Nanobody design against the cation tolerance protein CutA

The target is the cation tolerance protein CutA from the Microgenomates group.

Target sequence: MLIFTTATNRKQAVEIGDKLLREKTIACYNLVPIQSKYWWKGKTVEDNEILMLIKTRKENFRRVEKTILENSIYETPEVIAIKPSKVNNKYLDWLNALIDKY

Starting nanobody, numbered sequentially along the chain: QVQLVESGGGLVQPGGSLRLSCAASGSTVSKYYMGWYRQAPGEQRESVASMSRKGATFYADSVKGRFTISRDNAKNTVALQMNSLKPEDTAVYYCHAIRAEFHPKTEYWGQGTQVTVSS

Predicted starting complex, target first:
């Protein structure tokens, strides 16, 4: 399972990502600097954010979501799960060996 | 229009303790992701400790086990308890508040308070 979420900056992204790793609820996270544009109160707003790509098992979605919600600077962070259609076996074996399933 | 005022800095010997306080006005600290940063001369400002709106905490590795961030909603303050102080903790310490509902962020900094750890 891939989980997408955003952080306001790299410091926040690393804090959340490292906490998830220590909890053993994820195998890996990637950080991607992004530029965002969106509607807010009748105007468009631009901001720089960090997109987090989180690799975990579907059973851990609620635990991952909880940690993000408890630690995010955002009051309403996006937490979007995507189910990959295929994953190469050696990578999947590595991922499953690292993650607590509880 | 949030204003942050730090206090409690000073000179202390190695191994000593200090308690920094950050008083907020213009809004409540519970709405913000609160933090303490420090900057030594010639160095970049670095995060020391932070607290989420829900009370989750983060610490830099260099201060883990020695520093504690806390929040008092009744007094509208955030504090940094600094124990087992070392010369490398010498810096100006800044209170930081940041809020973001969805994307737009609002950020405030205090003026800083000097902490000096010296024999």
């Amino acid at each position: 399972m891939l989980i997408f979420t955003t952080a306001t900056n790299r410091k926040q992204a690393v804090e959340i990502g490292d906490k998830l790793l220590r909890e053993k609820t994820i195998a890996c996270y990637n950080l991607v600097p992004i530029q965002s544009k969106y509607w807010w109160k009748g105007k468009t707003v631009e901001d720089n954010e960090i997109l987090m790509l989180i690799k975990t098992r579907k059973e851990n979605f609620r635990r991952v979501e909880k940690t993000i919600l408890e630690n995010s600077i955002y009051e309403t962070p996006e937490v979007i799960a995507i189910k990959p259609s295929k994953v190469n076996n050696k990578y999947l074996d590595w991922l499953n060996a690292l993650i607590d399933k509880y | 229009q949030v204003q942050l005022v730090e206090s409690g800095g000073g000179l202390v010997q190695p191994g000593g303790s200090l308690r920094l306080s950050c008083a907020a006005s213009g809004s409540t600290v519970s709405k913000y992701y609160m933090g303490w940063y420090r900057q030594a001369p010639g160095e970049q400002r670095e995060s020391v400790a932070s607290m989420s709106r829900k009370g989750a905490t983060f610490y830099a590795d260099s201060v883990k086990g020695r520093f504690t961030i806390s929040r008092d909603n009744a007094k509208n303050t955030v504090a940094l308890q600094m124990n087992s102080l070392k010369p490398e903790d010498t810096a100006v310490y800044y209170c930081h508040a940041i809020r973001a509902e969805f994307h737009p962020k609002t950020e405030y900094w205090g003026q800083g308070t000097q902490v000096t750890v010296s024999s």

All structures and outcomes here are computed estimates of the interface, and none has been tested by experiment.

Trial 1. Ser52Asp, in CDR2, is predicted to be strongly deleterious. The binder's serine hydrogen-bonds to the backbone of target Glu70 and rests against target Asn71, both in a helix. With aspartate, the complex cannot be placed reliably, so there are no new contacts to compare. The site may need a small, neutral hydroxyl. Ser52 stays.

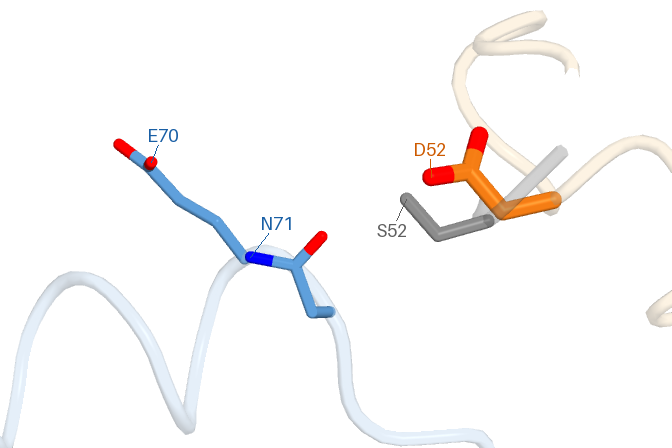
Ser52Asp beside target Glu70 and Asn71, with the old side chain in gray, the new one in orange and the target's residues in blue. In every panel, a dashed line is a polar contact in that particular model; the discussion ignores those that don't recur across predictions.

Trial 2. Phe58Ala, also in CDR2, is predicted to be neutral. The phenyl ring lies against target Glu15 and Asn71, whereas alanine reaches only Glu15. Covering these polar helix residues with an aromatic ring seems to contribute little. The starting sequence remains the best design so far.

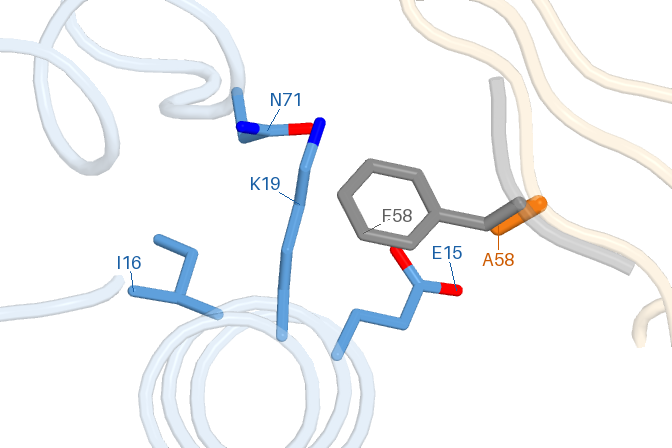
Phe58Ala with target Glu15, Ile16, Lys19 and Asn71.

Trial 3. The prediction for Arg53Asn in CDR2 is neutral. Arginine hydrogen-bonds to the backbone of target Tyr74 and leans on target Glu75, while the shorter asparagine makes no lasting contact. Elsewhere, binder Ala56 meets target Asn71 and binder Glu101 leaves target Trp40. The arginine's contacts appear dispensable, but the replacement brings no gain and is not kept.

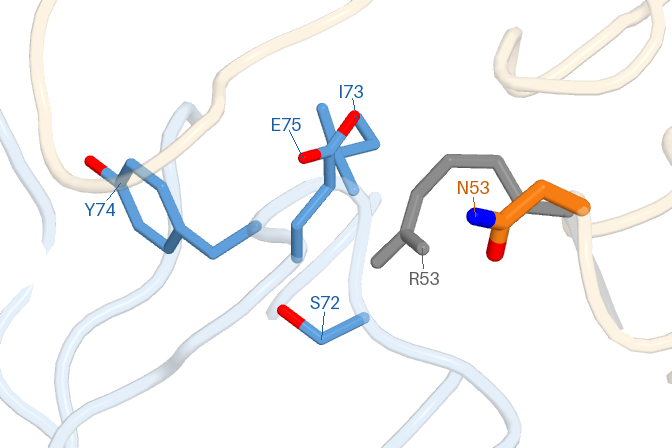
Ser72, Ile73, Tyr74 and Glu75 of the target around Arg53Asn.

Trial 4. Ser50Asn, in CDR2, makes no appreciable predicted difference. Serine only grazes target Lys11 and Glu15, and the longer asparagine forms a hydrogen bond to Glu15. A new bond to a carboxylate may do little more than replace one to water, which would explain the lack of benefit. Ser50 is retained.

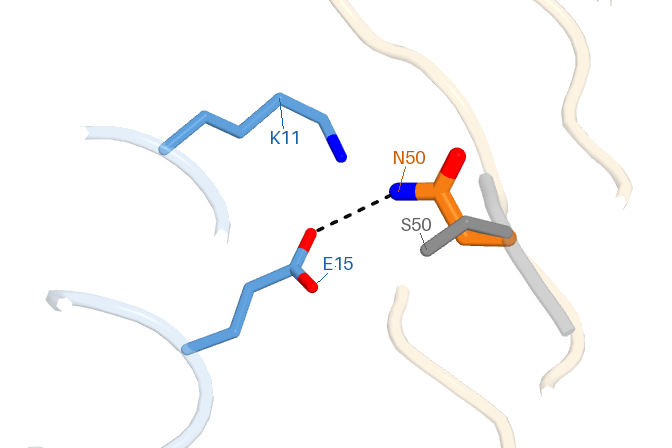
Ser50Asn next to target Lys11 and Glu15.

Trial 5. Pro104Tyr, in CDR3, is predicted to be beneficial. Proline sits against Tyr38 and Trp40 on a target strand, and tyrosine keeps both while extending to target Val45. Binder Ala100 also gains contact with target Ile73, although binder Glu101 loses its backbone hydrogen bond to target Thr76. A longer side chain, or a backbone freed from the proline ring, may fit this aromatic surface better. This becomes the best design so far.

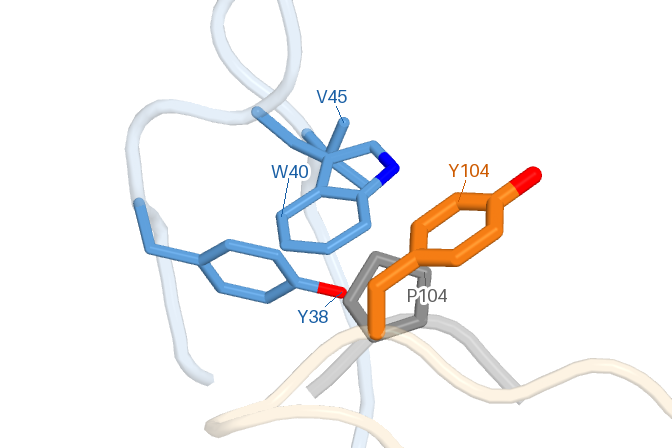
Pro104Tyr with target Tyr38, Trp40 and Val45.

Trial 6. A deleterious effect is predicted for Arg99Trp in CDR3. Arginine lies along target Glu75 and forms a salt bridge with it. Tryptophan offers Glu75 only a hydrogen bond and touches target Trp40. Binder His103 also settles against target Glu49, and binder Lys105 bonds to the backbone of target Thr8. These additions apparently do not make up for losing the charge pair, and Arg99 stays.

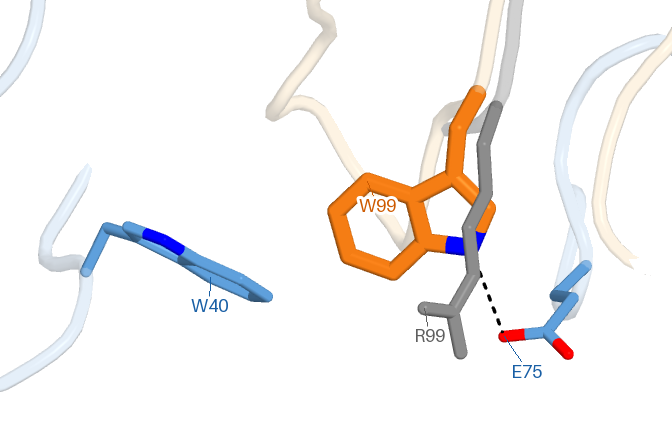
Target Trp40 and Glu75 beside Arg99Trp.

Trial 7. Glu101Pro, in CDR3, is predicted to be beneficial. Glutamate touches target Trp40 but puts a negative charge close to target Glu75. Proline keeps the Trp40 contact, nestles against Glu75 and restores the main-chain hydrogen bond with target Thr76. Binder Arg99 no longer lies flush with Glu75, and binder Ala100 draws away from target Ile73. The ring probably holds CDR3 in a suitable shape, and relief of the repulsion may help too. The replacement is carried forward alongside Tyr104.

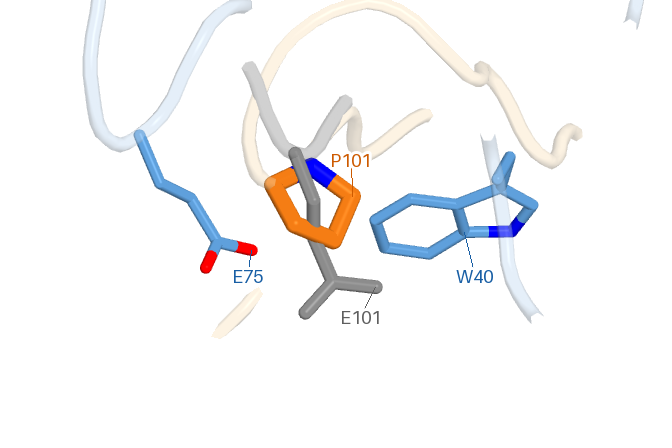
Glu101Pro with target Trp40 and Glu75.

Trial 8. For Ser52Lys, the predicted effect is strongly deleterious. Lysine still touches target Asn71 but loses serine's hydrogen bond to the Glu70 backbone. Its CDR2 neighbors suffer as well: Arg53 loses its bonds to the backbone of target Ser72 and Tyr74, and Lys54 leaves target Glu70. New contacts from binder Arg99, His103 and Lys105 do not compensate. Since both charges fare badly here, the small size and hydroxyl of serine are probably what count, and it stays.

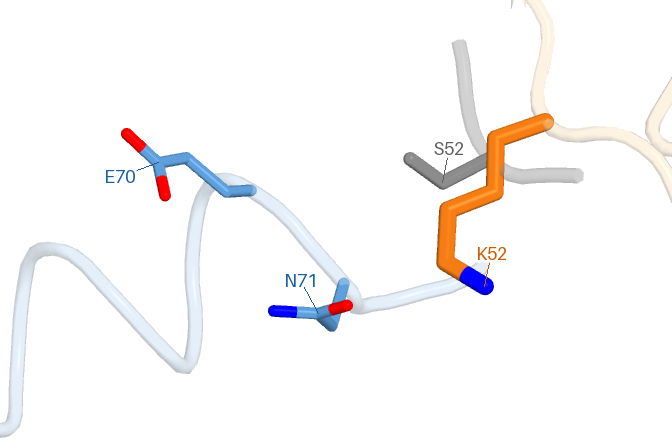
Ser52Lys near target Glu70 and Asn71.

Trial 9. Tyr104Glu is predicted to be neutral. In the best design so far, the tyrosine bonds through its backbone to target Tyr38 and covers target Trp40 and Val45. Glutamate gives up Val45, keeps the other contacts and adds a hydrogen bond to Trp40, while binder Phe102 moves against Tyr38 and Trp40. Position 104 therefore seems not to need an aromatic ring, and the backbone bond common to both residues may matter more. Tyr104 is retained.

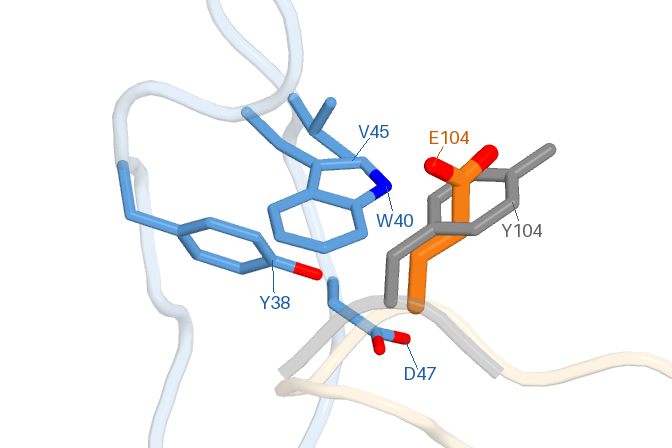
Tyr104Glu among target Tyr38, Trp40, Val45 and Asp47.

Trial 10. Replacement Pro101Thr is predicted to be deleterious. Threonine still touches target Trp40 and Glu75, but the main-chain hydrogen bond with target Thr76 disappears, and binder Tyr104 slips off target Val45. Binder Tyr37, Ala100 and His103 pick up contacts without offsetting this. With the side-chain partners unchanged, the likely cost is the loss of proline's hold on the loop. Pro101 stays.

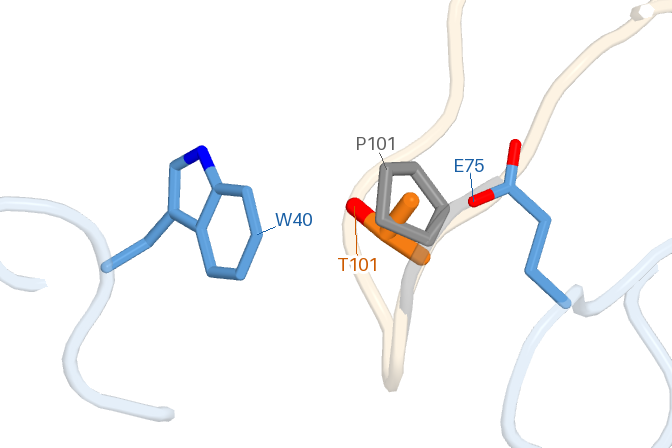
Pro101Thr with target Trp40 and Glu75.

Trial 11. Arg53Asn, now in the design carrying Pro101 and Tyr104, is again predicted to be neutral. Here arginine bonds to the backbone of target Ser72, Ile73 and Tyr74 and rests on Glu75, whereas asparagine only brushes Glu75. Neighbors may take up the slack, as binder Lys54 bonds to the backbone of target Leu69, binder Ala56 meets target Asn71 and binder Arg99 closes on Glu75. The replacement is not adopted.

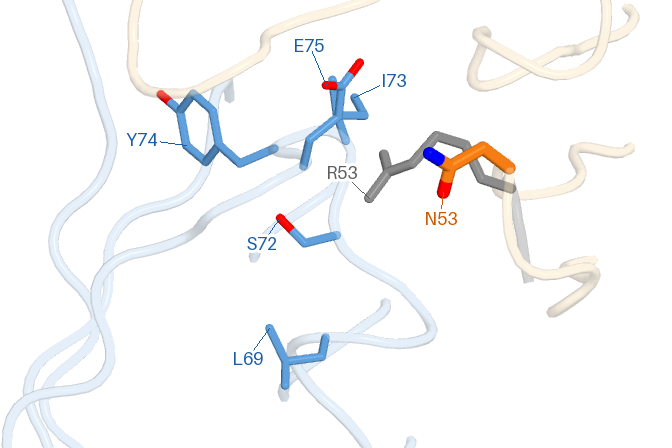
Arg53Asn with target Leu69, Ser72, Ile73, Tyr74 and Glu75.

Trial 12. Repeating Phe58Ala on the best design so far also gives a neutral prediction. Both phenylalanine and alanine touch target Glu15. Binder His103 gains a backbone hydrogen bond to target Tyr38, and binder Arg53 loses its bonds to target Ser72 and Ile73. The ring looks optional in both backgrounds, though Phe58 remains in place.

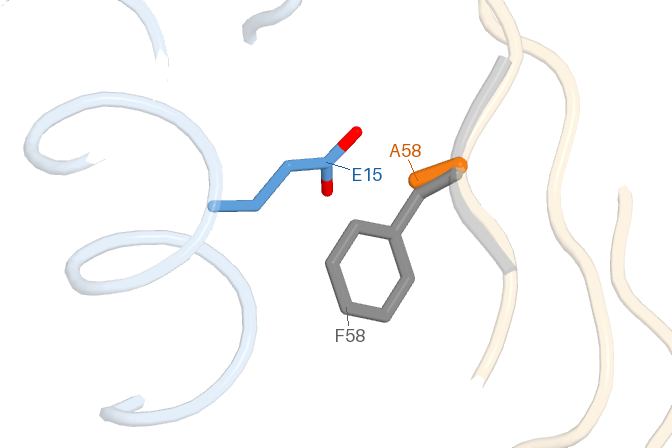
Phe58Ala beside target Glu15.

Trial 13. The prediction for Pro101His is deleterious. Histidine keeps only the contact with target Trp40, giving up Glu75 and the main-chain bond with Thr76. Binder Ala100 and His103 gain contacts, while binder Arg53 lets go of target Ser72 and Ile73. An aromatic side chain does not stand in for proline, presumably because it cannot restrain the backbone in the same way. The replacement is discarded.

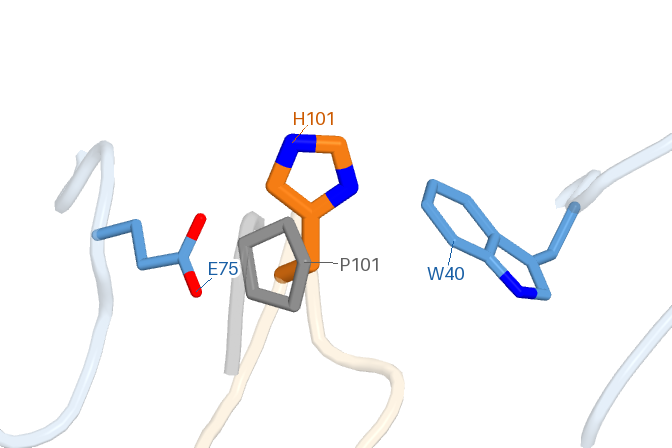
Target Trp40 and Glu75 around Pro101His.

Trial 14. Tyr33Ser, in CDR1, is predicted to be deleterious. Tyrosine spans two parts of the target, hydrogen-bonding to Glu15 in a helix and lying against Ile73 in a loop. Serine is too short for either role and only skims target Ser72 and Ile73. Binder Ala56 gains target Asn71, and binder Arg53 loses its bonds to Ser72 and Ile73. Uncovering the hydrophobic isoleucine is a plausible cause, and Tyr33 stays.

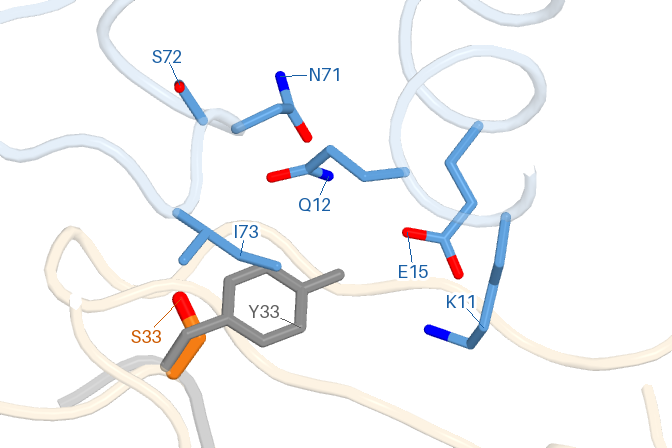
Tyr33Ser with target Lys11, Gln12, Glu15, Asn71, Ser72 and Ile73.

Trial 15. A deleterious outcome is predicted for Ala100Thr in CDR3. Alanine sits against target Tyr74 and forms a main-chain hydrogen bond with target Glu75. Threonine keeps both and also reaches target Thr8 and Ile73. Binder Arg99 moves onto Glu75, and binder Arg53 loses its bond to target Ser72. The contacts do not explain the result, although a branched, polar side chain may fit this spot poorly. Ala100 is retained.

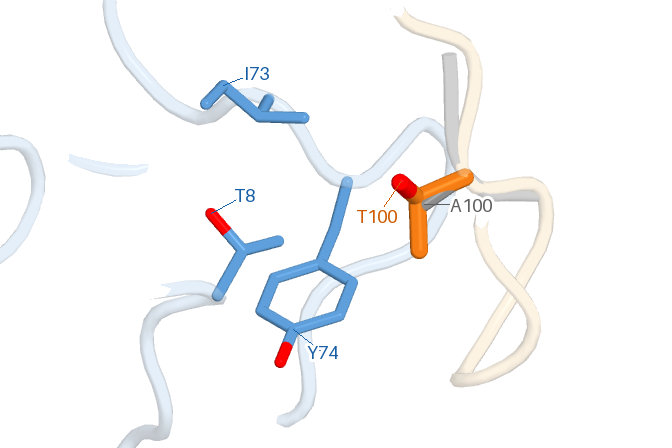
Ala100Thr among target Thr8, Ile73 and Tyr74.

Trial 16. Pro101Ala is predicted to be deleterious. Alanine touches target Trp40 but loses Glu75 and the main-chain bond with Thr76, and the only gain is binder Phe58 against target Lys19. Threonine, histidine and alanine all avoid glutamate's negative charge, yet all lose that bond and fall short of proline. This suggests that proline contributes backbone shape beyond simply removing a charge, and it stays.

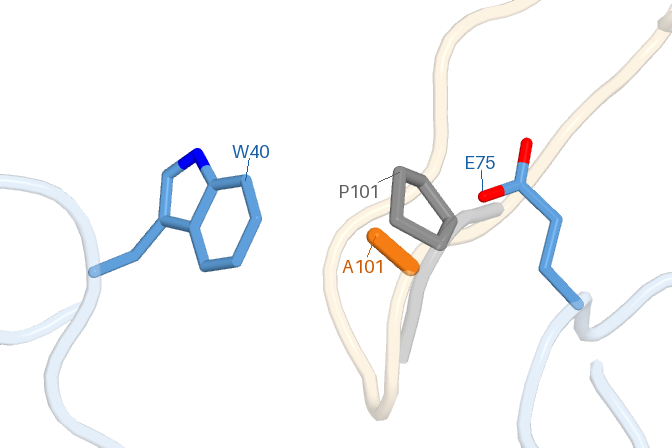
Pro101Ala next to target Trp40 and Glu75.

Trial 17. Lys105His, in CDR3, has a deleterious predicted effect. Lysine makes only glancing contact with target Thr8 and Asp47, and histidine only with Asp47. Binder Ala100 gains target Ile73 and binder Tyr104 settles against target Tyr38, while binder Arg53 loses its bonds to target Ser72 and Ile73. These shifts give no clear explanation, though a positive charge near Asp47 could help from a distance. Lys105 is kept.

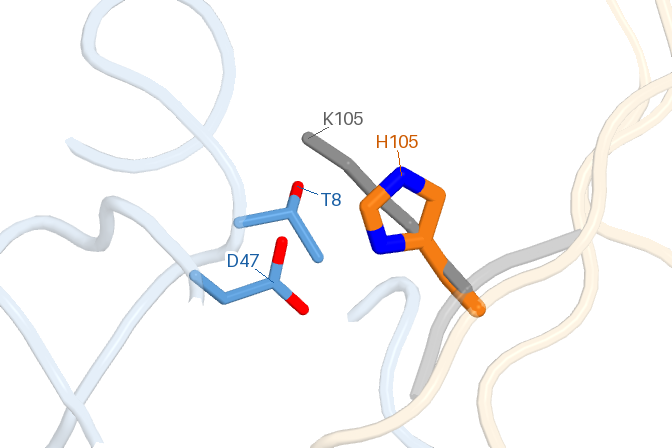
Lys105His with target Thr8 and Asp47.

Trial 18. Tyr33His is predicted to be neutral. Histidine loses tyrosine's hydrogen bond to target Glu15 but still covers target Ile73. Binder Arg53 loses the same bonds as it does with Tyr33Ser, so these are unlikely to explain that trial's penalty. The comparison suggests that a ring against Ile73 matters more than the bond to Glu15. Tyr33 remains.

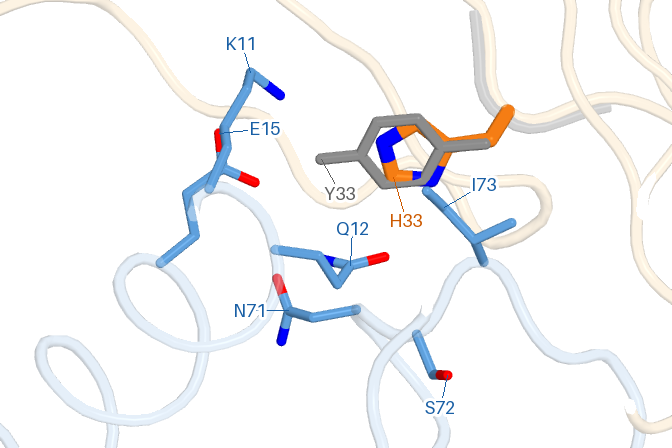
Tyr33His with target Lys11, Gln12, Glu15, Asn71, Ser72 and Ile73.

Trial 19. His103Lys, in CDR3, is predicted to be beneficial. Histidine rests on target Tyr38 and hydrogen-bonds to target Glu49. Lysine runs alongside target Tyr38, Glu49 and Tyr74, forms salt bridges with Glu49 and Glu78, and hydrogen-bonds to Thr6. Binder Phe102 also comes against target Tyr38 and Trp40, and the backbone of binder Pro101 stays bonded to target Thr76 in a changed arrangement. Lysine probably suits this site because its hydrocarbon chain can lie by the tyrosines while its charged tip reaches the glutamates. The replacement is kept.

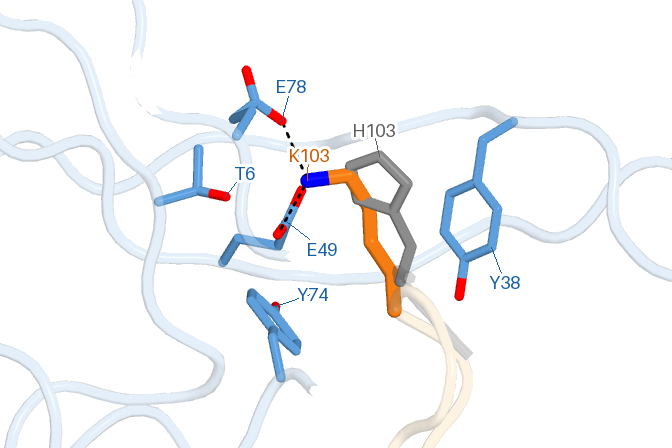
His103Lys among target Thr6, Tyr38, Glu49, Tyr74 and Glu78.

The best design overall carries Glu101Pro/His103Lys/Pro104Tyr, all in CDR3. It is predicted to be far better than the starting nanobody, and its modelled interface is of moderate confidence.

Final sequence: QVQLVESGGGLVQPGGSLRLSCAASGSTVSKYYMGWYRQAPGEQRESVASMSRKGATFYADSVKGRFTISRDNAKNTVALQMNSLKPEDTAVYYCHAIRAPFKYKTEYWGQGTQVTVSS

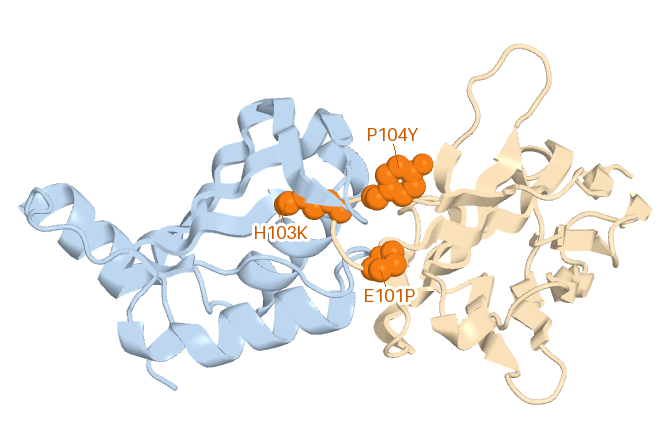
The whole final complex, with the target in pale blue, the binder in pale orange and the side chains that differ from the start as orange spheres.

For this target, the predictions favor a CDR3 that follows the loop from target Ile73 to Thr76 and covers the strand residues Tyr38 and Trp40. On the binder, they favor arginine at 99 to pair with target Glu75, a small alanine at 100, proline at 101 to shape the backbone, and a long, positive lysine at 103 to reach target Glu49 and Glu78. Tyrosine at 104 improves on proline, with glutamate doing about as well, and lysine is preferred to histidine at 105.

Outside CDR3, the predictions favor serine at binder position 52, bonded to the backbone of target Glu70, and a ring at 33 to cover target Ile73. Positions 50, 53 and 58 tolerate the replacements tried. The predictions argue most strongly against a larger, charged residue at 52, and also against shrinking 33 to serine, giving up the charge at 99, enlarging 100 to threonine or replacing the proline at 101. Added contacts alone are a poor guide, since several replacements gain them and are still predicted to be deleterious.